# Reading a minibinder interface on Altered inheritance of mitochondria protein 41

The target is Altered inheritance of mitochondria protein 41 from Sporidiobolaceae, possibly just one domain of it. Its site is largely helical, mixing hydrophobic side chains with lysines and arginines.

Target sequence: MYSLRALQLALRLTGRLYSTTPPPHPLVASLRASLKQSMLARTPDRTAVIKSILADIQTAAHAASTAPSPLKTLASAITKRLDAAQTFRSSTPPRTDLAEQYEREAEVLREFVPSKGAQLSREELDKVVKELFEENEIKKAVGKDVGRIISLVKERVGERAESKDVAEAVRTMELP

Starting minibinder, 63 residues: MTLEEVEREMRELLREPEEDLEDAERFLDGEEAEEFEEELEEQVEEEFEEYERIYEELAREEQ

A model of the two together, with the target as the first chain:
């Protein structure tokens, strides 16, 4: 007969042995690890910035069903700080002290931007090409359309695809 | 460094952890927050003991 105390402990441990929550977004996990580190290191300015972005991400998660991703929230936070810095530099009189503060905060946030640009897969690139064909009412790029569509694809995807891959995708695409 | 300055630093060491523990509860998961609390308590205890040694040395020298 198992003791009552052992049964009660086993029931409590069952709740702890299972994580019923999905793992956090990798960005959120990185921010939490850095928050812990910055608090132990006694870096209050850095800690405040990390708390701010975590709060923004939490607030966005409670918004309507179209809430932005954590990465989009991070990018917005960086842009807002850089825009504020420019505003303070252009004020009368200039507030260089505040501008520099916002620039330093943006630099902290940039540490969390993924350093590897995600290259588009061939399937993702083909999806972009297909969308541009449909928008331009063509089924196959021939003649002058090849260069024109290549330019439009490059404008839409930027550095996420190499020029040779874009050109190949455009030349090989044919809608039914 | 005066005895008064040491006392002020020791009070600050005891005050600061409250805010950090609140932040840990808000932003970390329960297991992460418990680990942080243990690490913070160890750090604060070590720092507090060092200030106690300084305080006692200063008090002895003023006699």
């Amino acid at each position: 007969m198992y003791s009552l105390r052992a049964l009660q402990l086993a029931l409590r441990l069952t709740g702890r042995l299972y994580s019923t929550t999905p793992p956090p977004h990798p960005l959120v996990a990185s921010l939490r690890a850095s928050l812990k580190q910055s608090m132990l290191a006694r870096t209050p300015d850095r800690t405040a910035v990390i708390k701010s972005i975590l709060a923004d991400i939490q607030t966005a998660a409670h918004a309507a069903s179209t809430a932005p991703s954590p990465l989009k929230t991070l990018a917005s936070a960086i842009t807002k700080r850089l825009d504020a810095a420019q505003t303070f530099r252009s004020s009368t009189p200039p507030r260089t002290d505040l501008a520099e503060q916002y620039e330093r905060e943006a630099e902290v946030l940039r540490e969390f931007v993924p350093s590897k640009g995600a290259q588009l897969s061939r399937e993702e690139l083909d999806k972009v090409v297909k969308e541009l064909f449909e928008e331009n009412e063509i089924k196959k790029a021939v003649g002058k359309d090849v260069g024109r569509i290549i330019s439009l694809v490059k404008e839409r995807v930027g550095e996420r695809a190499e020029s040779k891959d874009v050109a190949e995708a455009v030349r090989t695409m044919e809608l039914p | 460094m005066t005895l008064e300055e040491v006392e002020r630093e020791m009070r600050e060491l005891l005050r600061e952890p409250e805010e950090d523990l609140e932040d840990a509860e808000r932003f970390l998961d329960g297991e992460e927050a418990e680990e942080f609390e243990e690490e913070l308590e160890e750090q604060v205890e070590e720092e507090f003991e060092e200030y106690e040694r300084i305080y006692e040395e200063l008090a002895r020298e003023e006699q």

Every structure and effect here is predicted, and none is measured. Each variant edits the working design, the best binder so far, and is compared with it.

## Variant 1

How would you rate Asp20Phe, Asp23Trp and Leu40Tyr together?

Result: Very harmful to predicted binding. In the first helix, Asp20 lies against target Met39 and Asp23 forms a salt bridge with target Lys51. In the second, binder Leu40 meets target Leu40. With aromatics at all three, no reliable complex emerges, and blame cannot be divided.

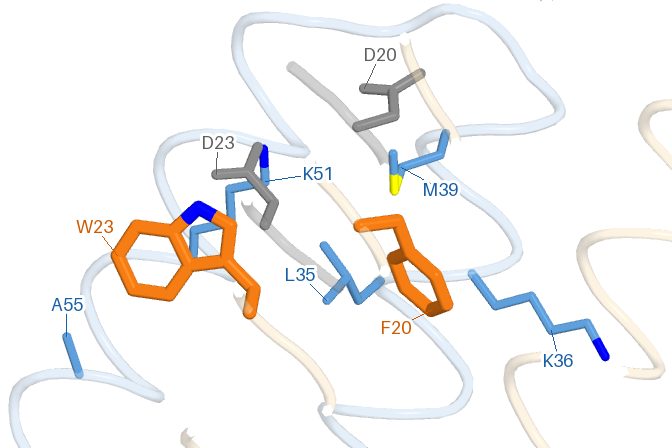
Asp23Trp and Asp20Phe near target Met39 and Lys51, with old side chains gray, new ones orange and target residues blue. Here and below, any dashes link polar atoms that lie close in one sampled model; only those that persist from model to model count as bonds in the text.

## Variant 2

Is Asp23Tyr likely to hurt the interaction?

Result: Yes, severely, by prediction. This edit alone leaves no dependable binding mode. Tyrosine, like tryptophan, is bulky and uncharged, suggesting that target Lys51 needs its compact acidic partner.

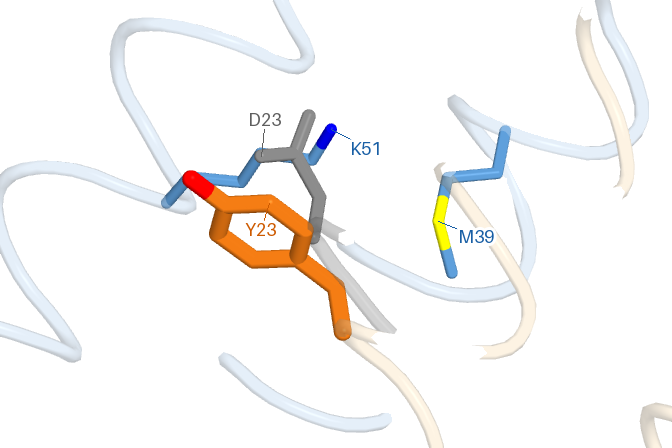
Asp23Tyr with target Met39 and Lys51.

## Variant 3

Does Arg26Glu weaken or strengthen the grip?

Result: Neither; the modelled grip is essentially unchanged, and Arg26 stays. The arginine only grazes target Ala55 and Gln58, and glutamate grazes Gln58 as the binder shifts. Such marginal contact may explain why reversing the charge matters little.

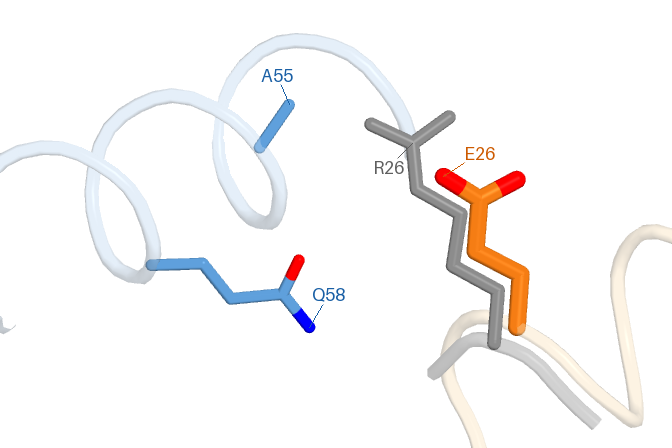
Arg26Glu with target Ala55 and Gln58.

## Variant 4

Would Phe27Trp be a gain or a loss?

Result: A predicted loss. Phe27, ending the first helix, nestles among target Leu35, Lys51, Leu54, Ala55 and Gln58, with a backbone hydrogen bond to target Arg32. Tryptophan loses Gln58 and the binder shifts, although its Gln43 gains a hydrogen bond to target Arg42. The larger ring probably fits less well.

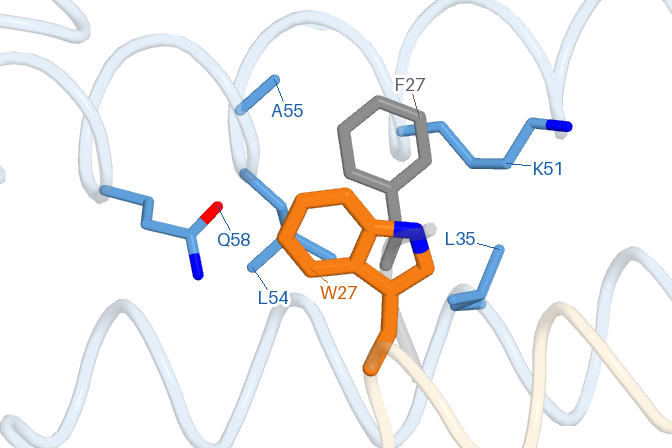
Phe27Trp among target Leu35, Lys51, Leu54, Ala55 and Gln58.

## Variant 5

True or false: Phe36Met, Val44Ser and Glu47Lys would cost some binding?

Result: True; the predicted loss is large, with no credible docking. In the second helix, Phe36 covers target Lys36, Met39 and Leu40, Val44 brushes target Arg42, and Glu47 pairs with that arginine. Lysine at 47 could repel it, though no edit is isolated.

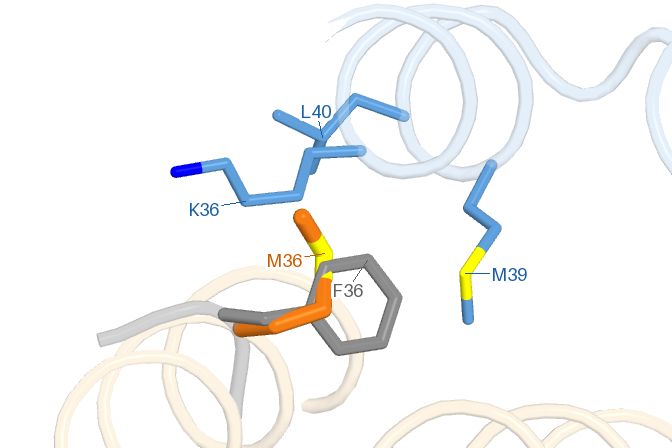
Phe36Met with target Lys36, Met39 and Leu40.

## Variant 6

Does the Arg11Gln, Glu45Thr and Phe48Tyr variant hold on as well as before?

Result: Yes, and better, as modelled. It becomes the working design. None of the old residues makes steady target contact, nor does Gln11. Thr45 now skims target Leu4 and Gln8, and Tyr48 skims target Met1 and Ser3. These light touches scarcely explain the gain.

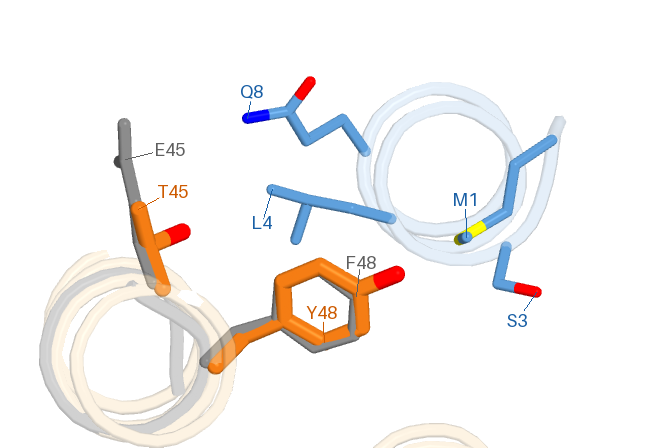
Phe48Tyr and Glu45Thr near target Met1, Ser3, Leu4 and Gln8, with the old binder overlaid on the new pose.

## Variant 7

How would you rate Glu37Ala?

Result: Beneficial to predicted binding, and carried forward. Both residues rest against target Leu11, and binder Thr45 gains a hydrogen bond to target Gln8. A small nonpolar side chain plausibly suits that leucine better and lets the second helix settle.

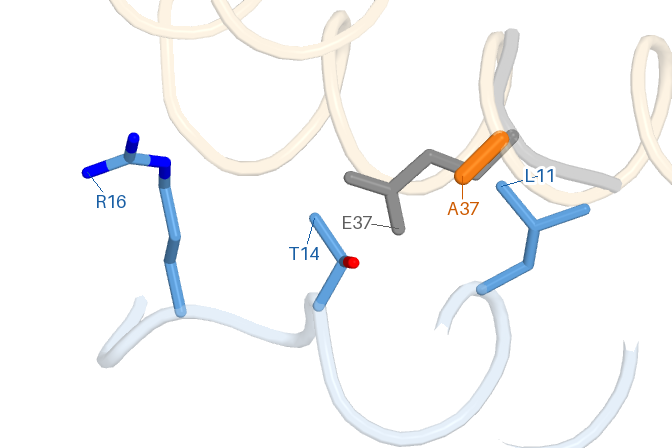
Glu37Ala with target Leu11, Thr14 and Arg16.

## Variant 8

Are Glu16Phe, Leu21Arg and Glu31Phe likely to hurt the interaction?

Result: Yes, they are expected to. Glu16's salt bridge to target Arg42, Leu21's packing against target Leu11 and Glu31's faint contact with target Tyr18 all vanish. The binder shifts, and its Leu14 leaves target Tyr2, Ser3 and Leu4. Added aromatics evidently do not guarantee added contact.

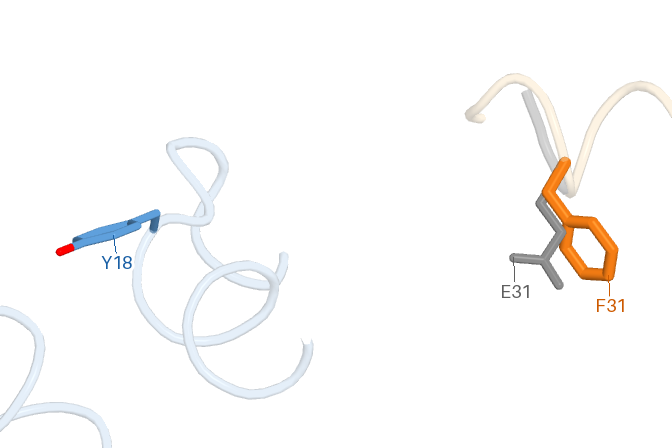
Glu31Phe with target Tyr18.

## Variant 9

Do Pro17Ala, Glu31Gly and Glu34Ala weaken or strengthen the grip?

Result: They strengthen the computed grip, and all join the working design. Ala17 keeps proline's contact with target Leu7, and Gly31 still grazes target Tyr18. Ala34 newly brushes target Thr14 and Gly15, while binder Leu21 gains target Ala10. Smaller side chains may allow a closer approach, but the credit is shared.

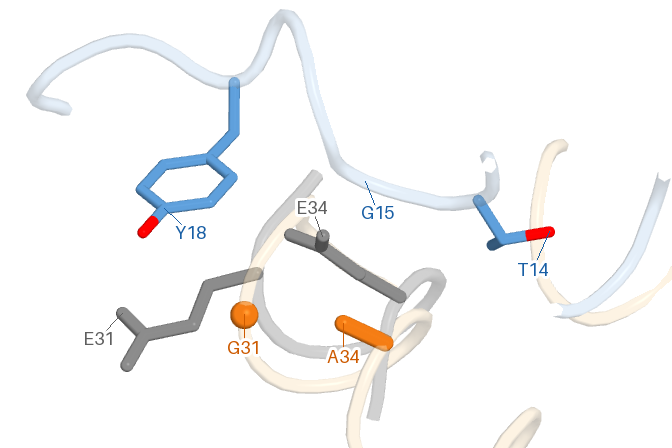
Glu34Ala and Glu31Gly with target Thr14, Gly15 and Tyr18.

## Variant 10

Would Glu22Ala, Phe27Leu and Gln43Lys be a gain or a loss?

Result: A loss, the model suggests. Position 22 has no steady contact either way. Leu27 falls short of target Ala55 and Gln58. Lys43 merely leans on target Leu40, giving up glutamine's hydrogen bonds to that residue's backbone and to target Arg42. Either deficit could matter.

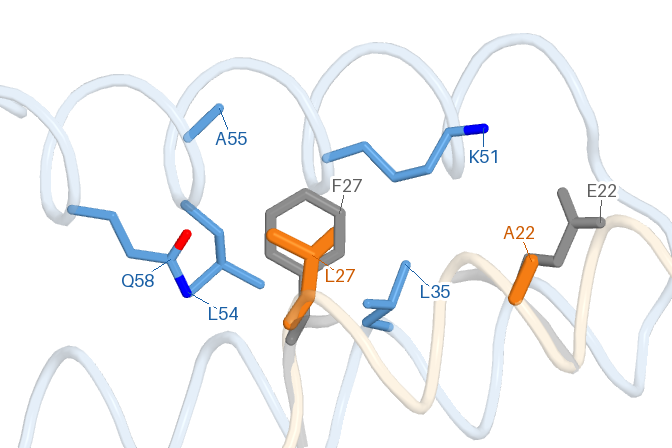
Phe27Leu and Glu22Ala, with target Leu35, Lys51, Leu54, Ala55 and Gln58.

## Variant 11

True or false: Arg15Asn, Glu25Ile and Ala37Leu would cost some binding?

Result: True; much predicted binding is lost. Ile25 turns a slight touch on target Thr14 into packing against Thr14 and Tyr18. However, Asn15 loses target Tyr2, as do binder Gln11 and Leu14, and Leu37 keeps target Thr14 but loses Leu11. New contacts apparently fail to offset those surrendered.

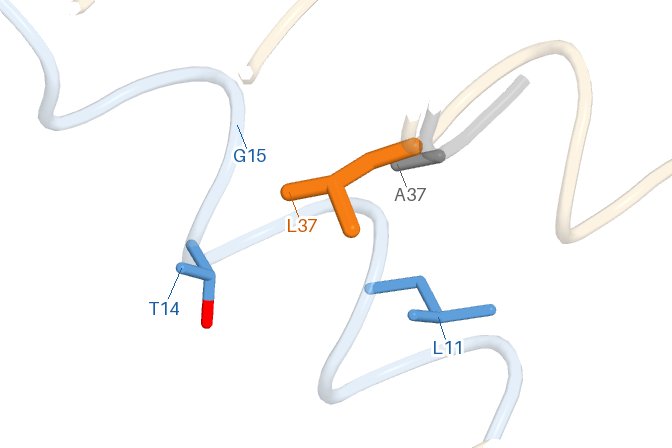
Ala37Leu with target Leu11, Thr14 and Gly15.

## Variant 12

Does the Phe27Glu, Ala37Ile and Leu40His variant hold on as well as before?

Result: No, its predicted hold is far poorer, with no trustworthy placement. Glu27 brings charge to a largely hydrophobic patch, Ile37 adds bulk by target Leu11 and Thr14, and His40 replaces a leucine touching target Leu11 and Leu40. Any could contribute.

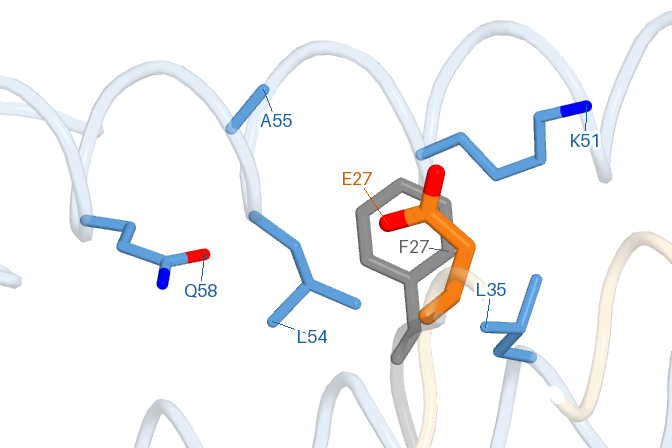
Phe27Glu with target Leu35, Lys51, Leu54, Ala55 and Gln58.

## Variant 13

How would you rate Leu14Tyr, Phe36Met and Val44Tyr together?

Result: Strongly harmful, by prediction. Tyr14 trades target Tyr2, Ser3 and Leu4 for Leu7, while binder Gln11 and Arg15 lose contacts at that terminus. Met36 retains phenylalanine's partners, and Tyr44 presses on target Arg42, which valine only brushed. Disturbed terminal packing is a plausible cause, despite binder Tyr48 gaining contacts there.

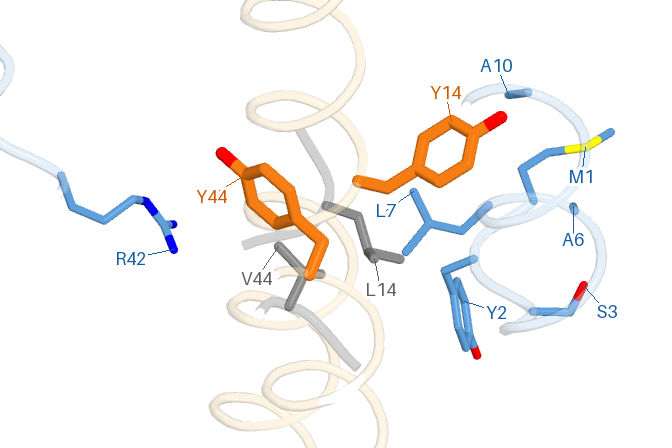
Leu14Tyr and Val44Tyr with target Tyr2, Ser3, Leu7 and Arg42.

## Variant 14

Are Leu21Ile, Phe27Tyr and Ala37Ile likely to hurt the interaction?

Result: Yes, predicted binding falls. Tyr27 keeps phenylalanine's contacts. Both isoleucines retain target Leu11 but lose Thr14, and Ile21 also loses target Ala10. Binder Glu41 parts from packing on target Arg12, and Gln43 loses its bond to target Arg42. The branched side chains may fit awkwardly.

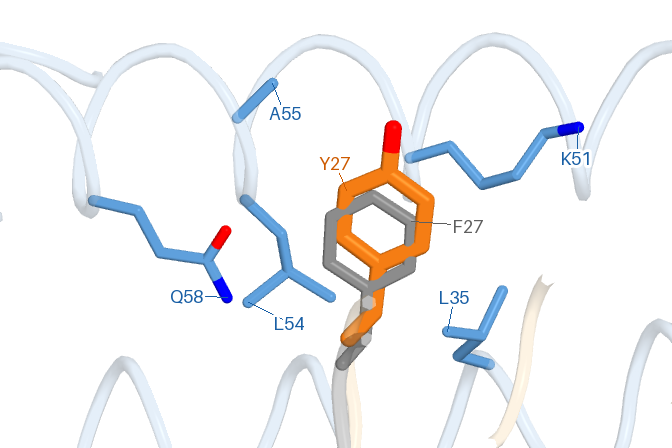
Phe27Tyr with target Leu35, Lys51, Leu54, Ala55 and Gln58.

## Variant 15

Does Leu14Ile weaken or strengthen the grip?

Result: Neither; the expected grip is about the same, so Leu14 remains. Isoleucine preserves packing against target Tyr2, Ser3 and Leu4 and adds Leu7. This position seems to accept either similarly sized aliphatic residue.

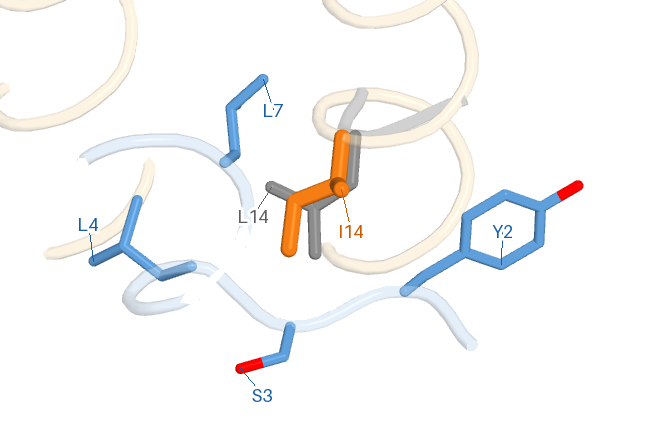
Leu14Ile with target Tyr2, Ser3, Leu4 and Leu7.

## Variant 16

Would Gln11Ile, Leu28Met and Ala33Gly be a gain or a loss?

Result: A computed loss. Gln11 packs against target Met1 and Tyr2 and hydrogen-bonds to Tyr2's backbone; isoleucine, lacking an amide, keeps none of this. In the loop, Met28 exchanges target Arg32 for Leu35 while keeping Lys36. Gly33 loses a light touch on target Thr14 and may loosen its helix.

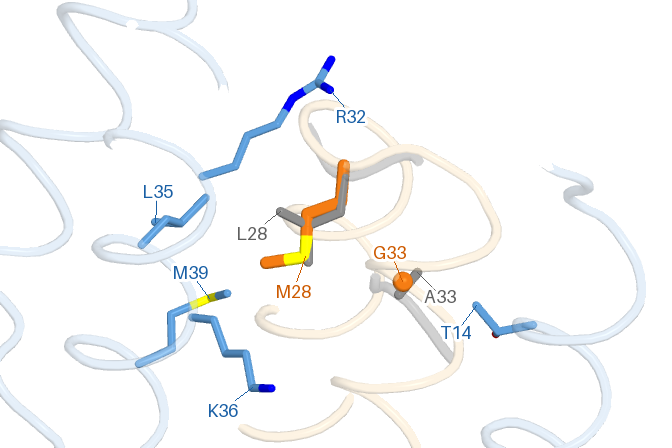
Leu28Met and Ala33Gly with target Thr14, Arg32, Leu35 and Lys36.

## Variant 17

True or false: Leu21His, Phe27Leu and Gln43Lys would cost some binding?

Result: True, and the modelled cost is heavy. Leu27 and Lys43 repeat their losses from variant 10. His21 keeps target Ala10 and Leu11 and hydrogen-bonds to Thr14. The steeper fall hints that a polar ring suits this spot poorly, though variant 10 also carried Glu22Ala.

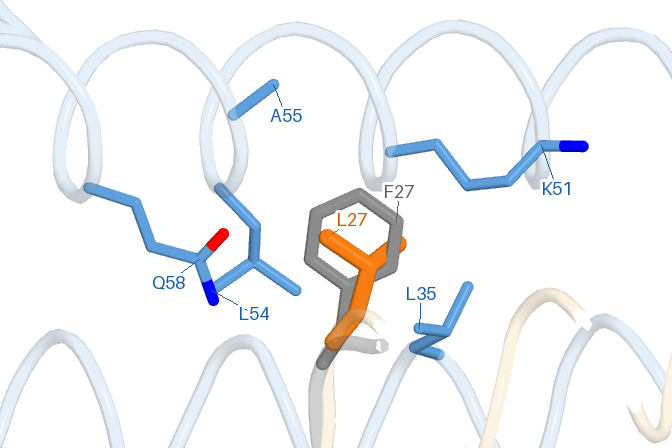
Phe27Leu with target Leu35, Lys51, Leu54, Ala55 and Gln58.

## Variant 18

Does the Ala24Gly, Phe27Tyr and Glu35Lys variant hold on as well as before?

Result: No, it is predicted to hold far less well. Gly24 still grazes target Met39, and Tyr27 keeps its neighbors. Lys35 forfeits the salt bridge to target Lys36, and binder Glu32 loses its bridge to target Arg32. Charge repulsion and a glycine-weakened helix are both possible causes.

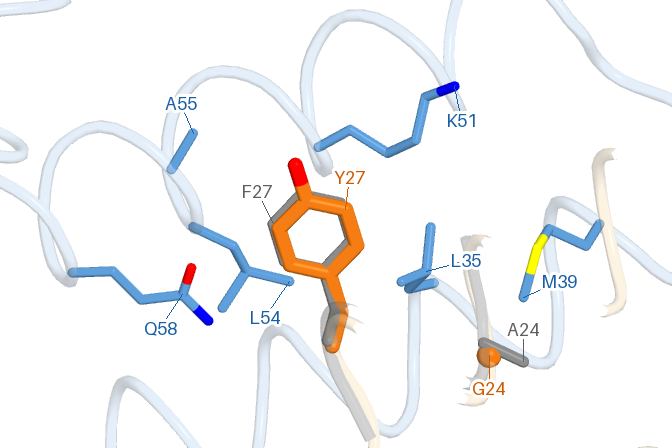
Phe27Tyr and Ala24Gly with target Leu35, Met39, Lys51 and Leu54.

## The final design

Variant 9 is the overall best, carrying Arg11Gln, Pro17Ala, Glu31Gly, Glu34Ala, Glu37Ala, Glu45Thr and Phe48Tyr. Its interface is confidently modelled, and its predicted binding far exceeds the starting design's.

Final sequence: MTLEEVEREMQELLREAEEDLEDAERFLDGGEAAEFAEELEEQVTEEYEEYERIYEELAREEQ

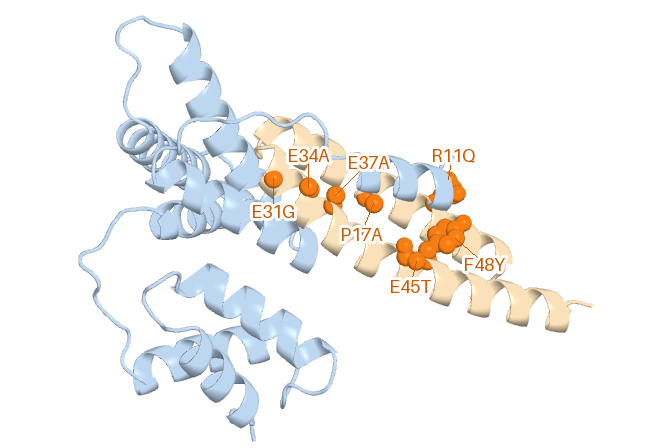
The final complex, with the target pale blue, the binder pale orange and side chains that differ from the start as orange spheres.

## What this target wants

The predictions favor a hydrophobic center: binder Phe27 against target Leu35 and Leu54, with binder Phe36 and Leu40 against target Leu40. Around it they favor acidic partners for the target's positive charges, most clearly Asp23 for Lys51, with Glu35 for Lys36 and Glu47 for Arg42. Binder Gln43 supplies hydrogen bonds.

Along the target's N-terminal stretch, they favor a binder with glutamine at 11, leucine or isoleucine at 14, leucine at 21, threonine at 45 and small residues at 17, 31, 34 and especially 37.

They disfavor tyrosine at binder position 23 and tryptophan at 27. On weaker evidence from combined edits, they also disfavor other replacements for Phe27, lysine at 35, 43 or 47, and extra bulk at 14 or 37.